User: What chemical problem does this site on the WYL domain-containing protein from Paenibacillus pose?

Advisor: A binder must cover greasy side chains spread over strands, a short helix and loops, while accommodating the polar and charged groups among them. All structures and outcomes here come from computation, not experiment.

User: Here is the target: MNKRKISFMYLKKMPGTDGNRYNMREVSPYGLSLVQENWVLIARCDMRQDIRHFRLSRMTELSVLEDQFLLPSGFDLNSHRPPDDRNEQILIRAKPEIADKIMEAIHFYMDAFEEQEEGVIFHFRVRYPEEILHYLLGWGGDIEVLEPESLRFRMQEVAKKHLKTLLTYTCQ

And the starting design, a 64-residue minibinder: SSPKLVVILLAAYILIPYLSPEDKAEIERLIDIVKNSDDDREVERAERELDRILRRAFRRSRRQ

Computed backbone of the complex, before any changes:
């Protein structure tokens, strides 16, 4: 498997003194990460002479170059991942029949799971509960939020609002 | 050339080892729709399906 360098125009956070918001970058792509639903390239940057992280959404004019590179000896992609700032924990209990769907859908957030006779306990790590709230609401009554209590209350309030809306249309 | 197409192409290039032959064929078909279709809703659906395929491949890459 050959590893080829790439080039692209990259959108700067701030324009330069000439008003130009794009710089050409030539990099050796080492891997990808997903950060807050955004693709991030981990690559050695020729301009900076170090490993940098680039949001793919800020790239234009992508080209694959003829130049090749080798991963440095002893390179560990895990040591160059974006900082893990998922400090909030969410604990749910799920019915056994949806456990595989949960594992498939949100593996990125999963810290651990514990199989039990009546279901599966999932431990998630998130930056904030909203990152997985839509998954939790979609699973509905097939899961129970155990912690944090504030999320459990929020799930209850959303469910009450949804039921109220359904009853309004049904009674009409 | 939309920014979404650049994202799709680069992610697919990097994730090639984790794409099945079926994934690769479907990606090629969907990219053709994104590039050539005049139907904005068809393009939007294609972009969502591409994102889904690439995220599955990414999850495979992290399970090793």
């Amino acid at each position: 498997m050959n590893k080829r360098k790439i080039s692209f125009m990259y959108l700067k956070k701030m324009p330069g003194t000439d008003g130009n918001r794009y710089n050409m970058r030539e990099v050796s792509p080492y891997g990808l990460s997903l950060v807050q639903e955004n693709w991030v390239l981990i690559a050695r940057c020729d301009m900076r002479q170090d490993i940098r992280h680039f949001r793919l959404s800020r790239m234009t004019e992508l080209s694959v170059l003829e130049d090749q590179f080798l991963l440095p000896s002893g390179f560990d992609l895990n040591s160059h991942r974006p900082p893990d700032d998922r400090n909030e924990q969410i604990l749910i209990r799920a019915k056994p029949e949806i456990a595989d769907k949960i594992m498939e859908a949100i593996h990125f957030y999963m810290d651990a799971f514990e199989e039990q006779e009546e279901g599966v306990i999932f431990h998630f790590r998130v930056r904030y509960p909203e990152e997985i709230l839509h998954y939790l609401l979609g699973w509905g009554g097939d899961i129970e939020v155990l912690e944090p209590e504030s999320l459990r209350f929020r799930m209850q309030e959303v469910a009450k609002k949804h039921l109220k809306t359904l009853l309004t249309y049904t009674c009409q | 050339s939309s920014p979404k197409l650049v994202v799709i192409l680069l992610a697919a290039y990097i994730l090639i080892p984790y794409l099945s032959p079926e994934d690769k064929a479907e990606i090629e078909r969907l990219i053709d729709i994104v590039k050539n279709s005049d139907d904005d809703r068809e393009v939007e659906r294609a972009e969502r399906e591409l994102d889904r395929i690439l995220r599955r491949a990414f999850r495979r890459s992290r399970r090793q």

Where do they meet?

Advisor: The binder's first helix lays V6, V7, L10, Y13, I14 and L15 across a mostly hydrophobic surface that includes target L32, W39, L56, M59 and L62. From its third helix, F58 rests on target L34 and W39, and R55 pairs with E37.

User: Taking that as the reference, is the binder with V7Q predicted to be weaker or stronger?

Advisor: Stronger, so it becomes the reference. Valine touches target W39, L56 and S57; glutamine keeps L56 and S57. A polar tip may suit the serine's surroundings, though no new hydrogen bond explains the gain.

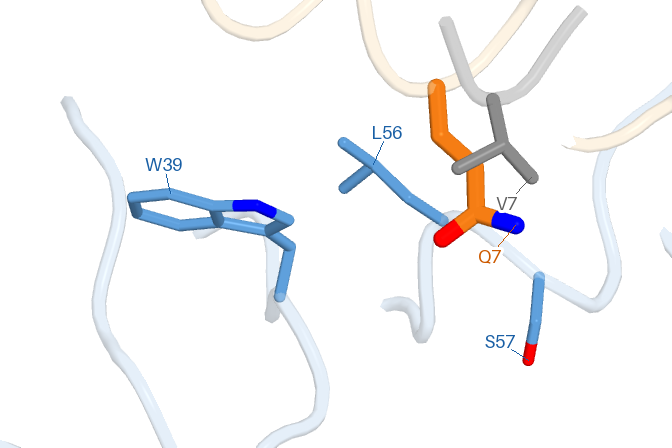
V7Q beside target W39, L56 and S57, with the old side chain gray, the new one orange and target residues blue. Throughout, dashed lines are the polar contacts of just the one model drawn; the text counts only contacts that most of the models share.

User: Does L10M render the binder less effective?

Advisor: Yes, predicted binding is weaker. Both side chains meet target I6, L56, M59 and L62, so the contacts leave this unexplained. Methionine's longer, floppier chain may cost more to hold in place.

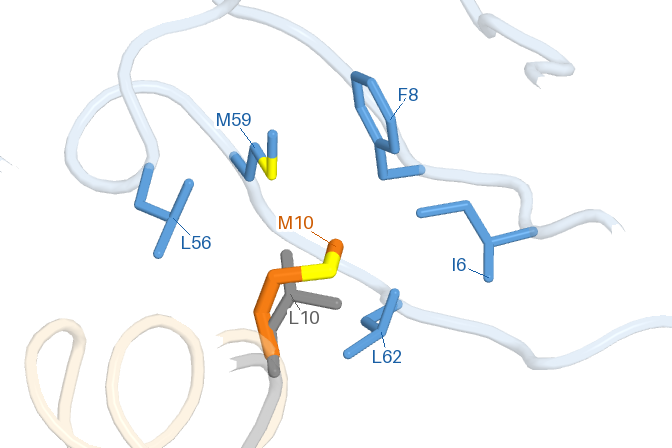
L10M among target I6, L56, M59 and L62.

User: Would swapping the reference for the Y13W variant improve our hit?

Advisor: No, it is modelled as a lateral change, and tyrosine stays. Tyrosine touches target V64, while the larger indole also reaches N2, R4, I6 and P29, evidently without net benefit.

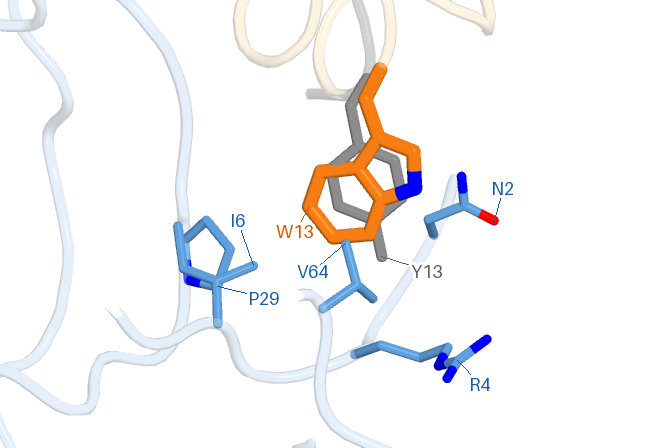
Y13W with target N2, R4, I6, P29 and V64.

User: What's the binding verdict on F58L?

Advisor: Indifferent: no real change is predicted, so F58 remains. Leucine keeps target L34 and W39 and trades S33 for L32, while binder L54 settles against W39. Hydrophobic cover seems sufficient here, with or without a ring.

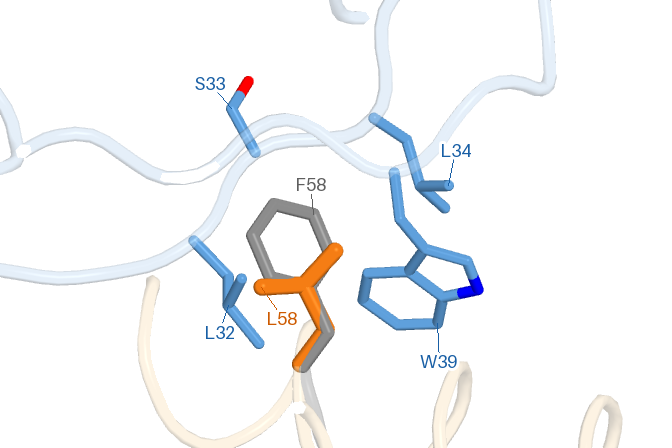
F58L near target L32, S33, L34 and W39, with the old binder overlaid on the new pose.

User: After Q7K/D51A/R62L, does the binder bind more or less avidly?

Advisor: Less avidly, the predictions suggest. Lysine keeps glutamine's partners, and alanine gives up a glancing touch on target W39. Leucine cannot make R62's hydrogen bond to the target L32 backbone. Binder R55 also loses its salt bridge to E37 and meets H107. The lost polar pairings may matter, but no single substitution can be blamed.

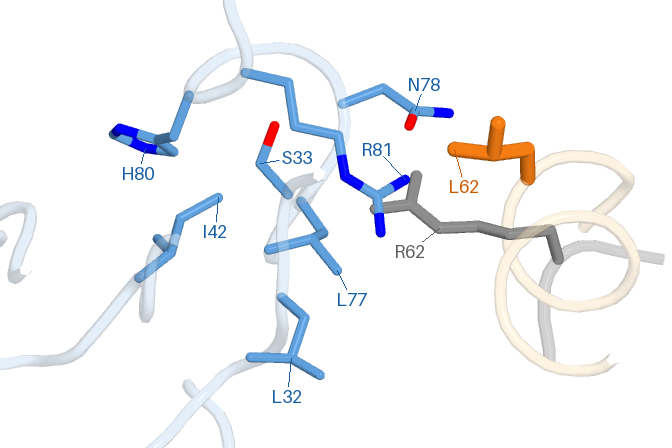
R62L near target L32, S33 and R81.

User: Explain whether Q7I gains or loses affinity.

Advisor: It loses a great deal of predicted affinity. Isoleucine still meets target L56 and S57, and binder R62 even gains a hydrogen bond to S33, so the contacts do not account for the drop.

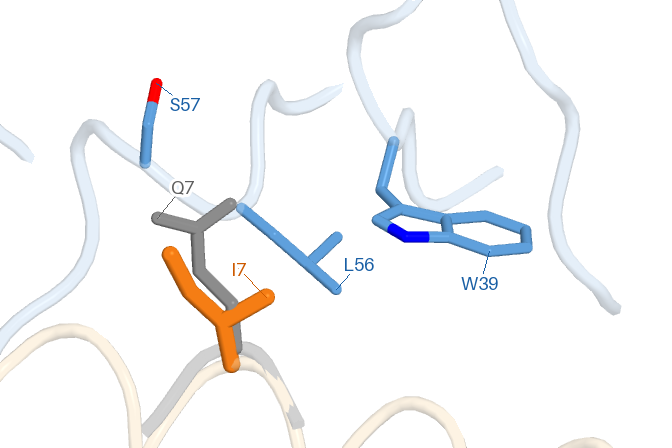
Q7I beside target W39, L56 and S57.

User: Weaker or stronger with I14Y/D51Y/R62V?

Advisor: Far weaker by prediction, with no reliable placement on the target. In the reference, I14 lies against target P29, G31 and L32, D51 grazes W39, and R62 bonds to the L32 backbone. Tyrosine might crowd the strand at G31, and valine cannot supply that bond, but their effects are inseparable.

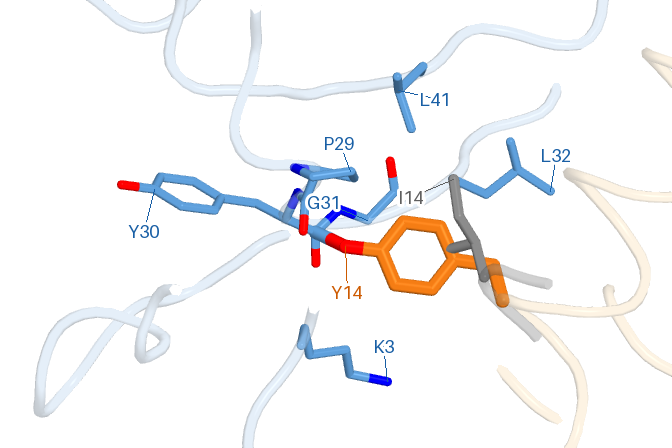
I14Y near target P29, G31, L32 and L41.

User: Does L10W make the binder less effective?

Advisor: Yes, much less in the model, which finds no convincing arrangement for the complex. The space leucine occupies among target I6, L56, M59 and L62 is probably too tight for an indole.

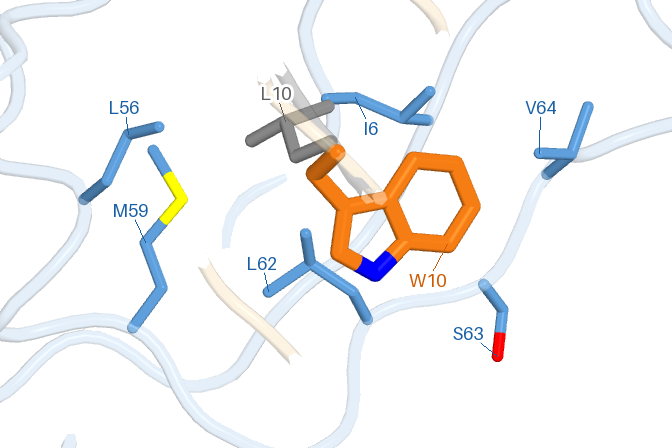
L10W with target I6, L56, M59 and L62.

User: Would moving to Q7F/I14R/S61I improve our hit?

Advisor: No, it is a large predicted setback, and the binding position becomes uncertain. A ring replaces the amide beside target L56 and S57, a charge replaces hydrophobic packing by L32, and isoleucine replaces a serine that skims N78. Burying arginine could be costly, though this round cannot isolate that.

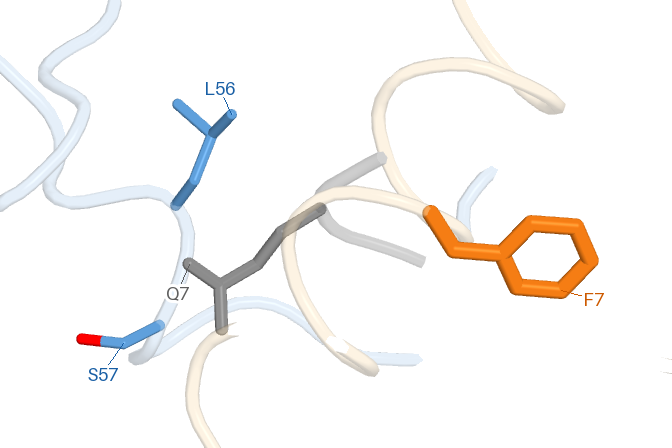
Q7F near target L56 and S57, with the variant placed on the earlier design's pose.

User: What's the verdict on Q7M?

Advisor: Unfavorable: weaker computed binding. Methionine retains target L56 and S57, and binder R59 picks up H107. Since methionine is roughly glutamine's size, the amide itself may be what suits this spot.

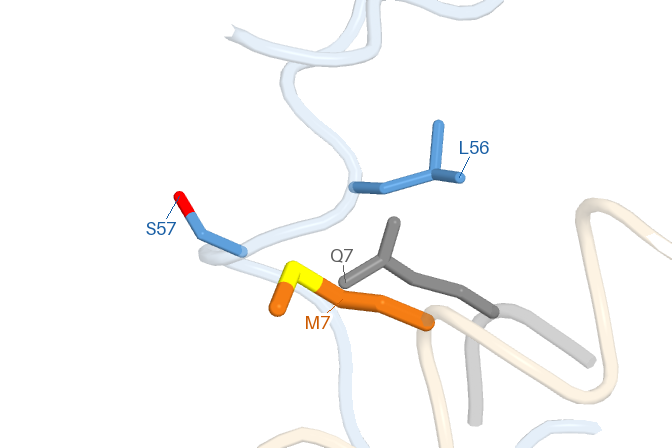
Q7M beside target L56 and S57.

User: With V6W, is binding more or less avid?

Advisor: Less avid, as modelled. Tryptophan keeps valine's contact with target L62 and adds E61. Binder L54 gains W39, but Y13 loses V64, suggesting that the bulk shifts the binder's seating.

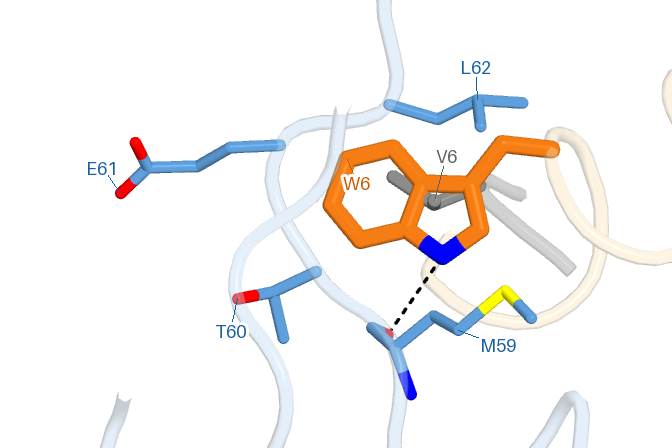
V6W along target M59, T60, E61 and L62.

User: Does Q7I/L10A/I16E gain or lose affinity?

Advisor: Neither; predicted affinity is conserved, and the reference stands. I7 keeps target L56 and S57, A10 retains only L56, and position 16 has no lasting contact either way. Binder Y13 gains I6 while V6 loses L62. Because Q7I alone does so poorly, the other substitutions together appear to compensate, perhaps by letting the helix resettle.

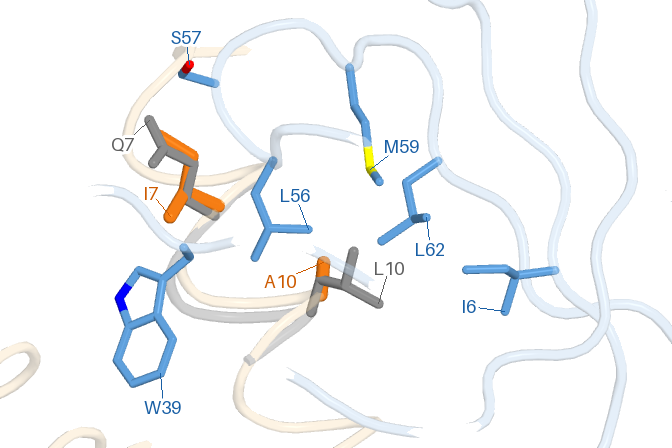
L10A and Q7I with target I6, W39, L56, S57, M59 and L62.

User: Is the binder weaker or stronger with L10V?

Advisor: Stronger in the predictions, making it the new reference. Valine keeps target L56, M59 and L62 and releases I6, which binder Y13 now touches. Binder V6 moves from L62 to T60. Together with the methionine and tryptophan results, this suggests that a compact hydrophobic group seats the helix better.

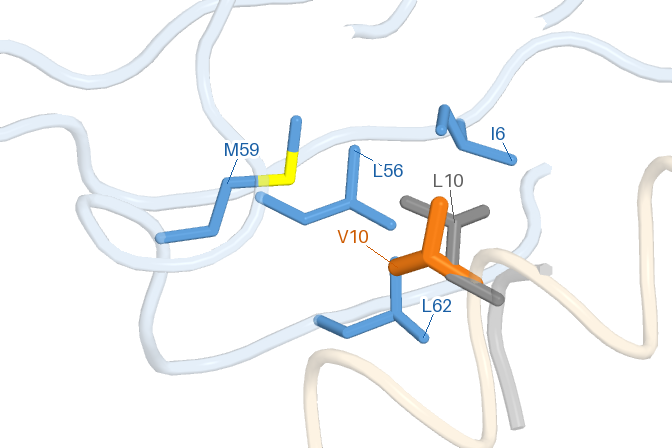
L10V among target I6, L56, M59 and L62.

User: Does A11L leave the binder less effective?

Advisor: No, it is predicted to be more effective and is carried forward. Alanine only brushes target L32, W39 and L56, whereas leucine presses against them, probably filling a hydrophobic gap. Binder Q7 shifts from S57 to W39, and the gain comes despite I14 losing G31 and R55 losing L34.

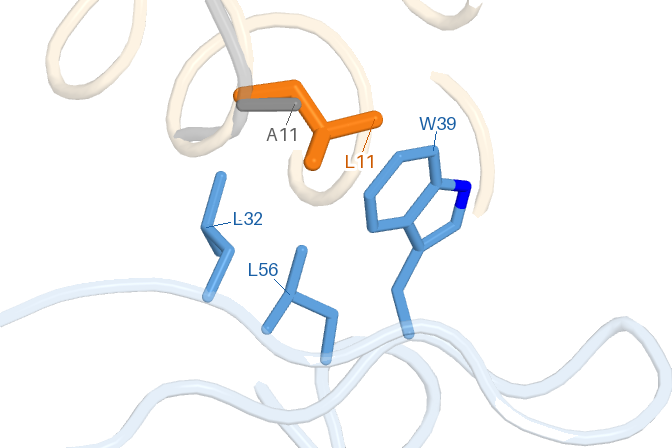
A11L facing target L32, W39 and L56.

User: Would swapping in P3N/I14V/R62W improve our hit?

Advisor: Yes, a predicted improvement, and this becomes the reference. Proline has no consistent target contact, while asparagine hydrogen-bonds to the L56 and M59 backbone and touches S57. V14 keeps L32 and exchanges P29 and L41 for G31. W62 lies against target R81, removing a clash of positive charges. Binder Q7 lets go of W39. The new bonds and the charge relief could both help, but the credit belongs to the set.

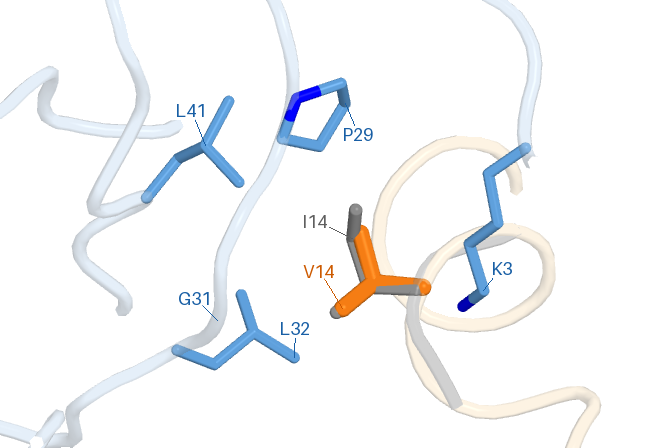
I14V near target P29, G31, L32 and L41, with the old binder overlaid on the new pose.

User: What's the binding verdict on Q7Y?

Advisor: Unfavorable: much weaker predicted binding. Tyrosine keeps target L56 and adds packing and a hydrogen bond with W39. However, binder N3 loses its backbone bonds and its contact with S57, so the ring may pry that end of the helix away.

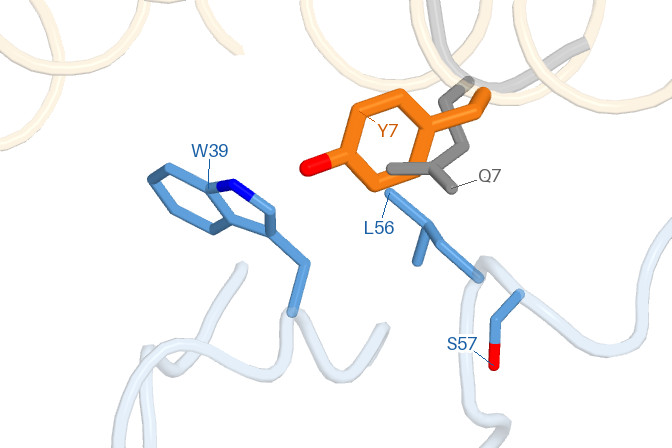
Q7Y with target W39, L56 and S57.

User: After L15W, does it bind more or less avidly?

Advisor: Far less avidly, it seems, since the model no longer docks the binder with confidence. Leucine rests on target L32, and there is presumably too little room there for tryptophan.

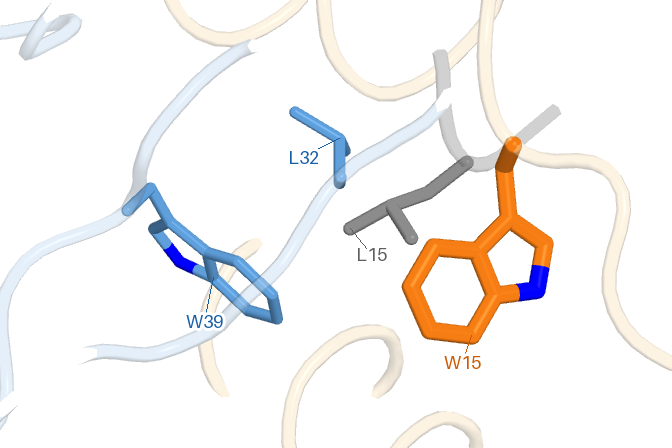
L15W near target L32 and W39.

User: Which design comes out best overall?

Advisor: The one carrying P3N/V7Q/L10V/A11L/I14V/R62W, with a confidently modelled interface and far stronger predicted binding than the start: SSNKLVQILVLAYVLIPYLSPEDKAEIERLIDIVKNSDDDREVERAERELDRILRRAFRRSWRQ

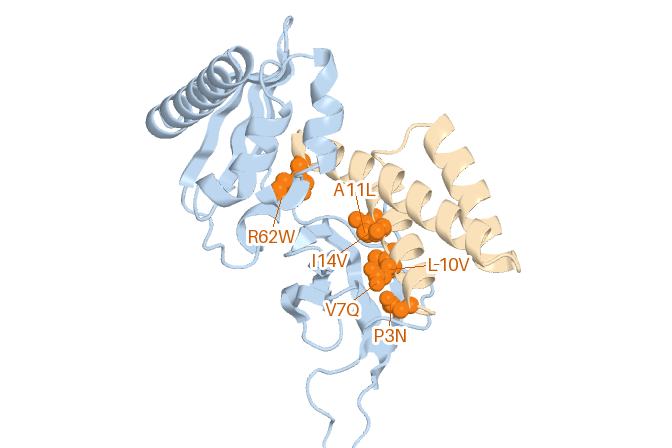
The final complex, with the target pale blue, the binder pale orange and side chains that differ from the start as orange spheres.

User: What does this target want from a binder?

Advisor: The predictions favor closely fitted aliphatic side chains along the first helix: V6 by target M59 and T60, V10 against L56 and L62, L11 between L32, W39 and L56, and V14 and L15 over L32. Glutamine is preferred at binder position 7, and Y13 covers target I6 and V64. N3, bonding to exposed backbone, and W62, against target R81, are supported only as a set with V14. On the third helix, phenylalanine or leucine serves at 58, while R55 and R63 pair with target E37 and E115.

The predictions argue against tryptophan at binder positions 6, 10 and 15, methionine at 10, and replacing Q7 alone with isoleucine, methionine or tyrosine. They favor added bulk where there appears to be a gap to fill, as at position 11.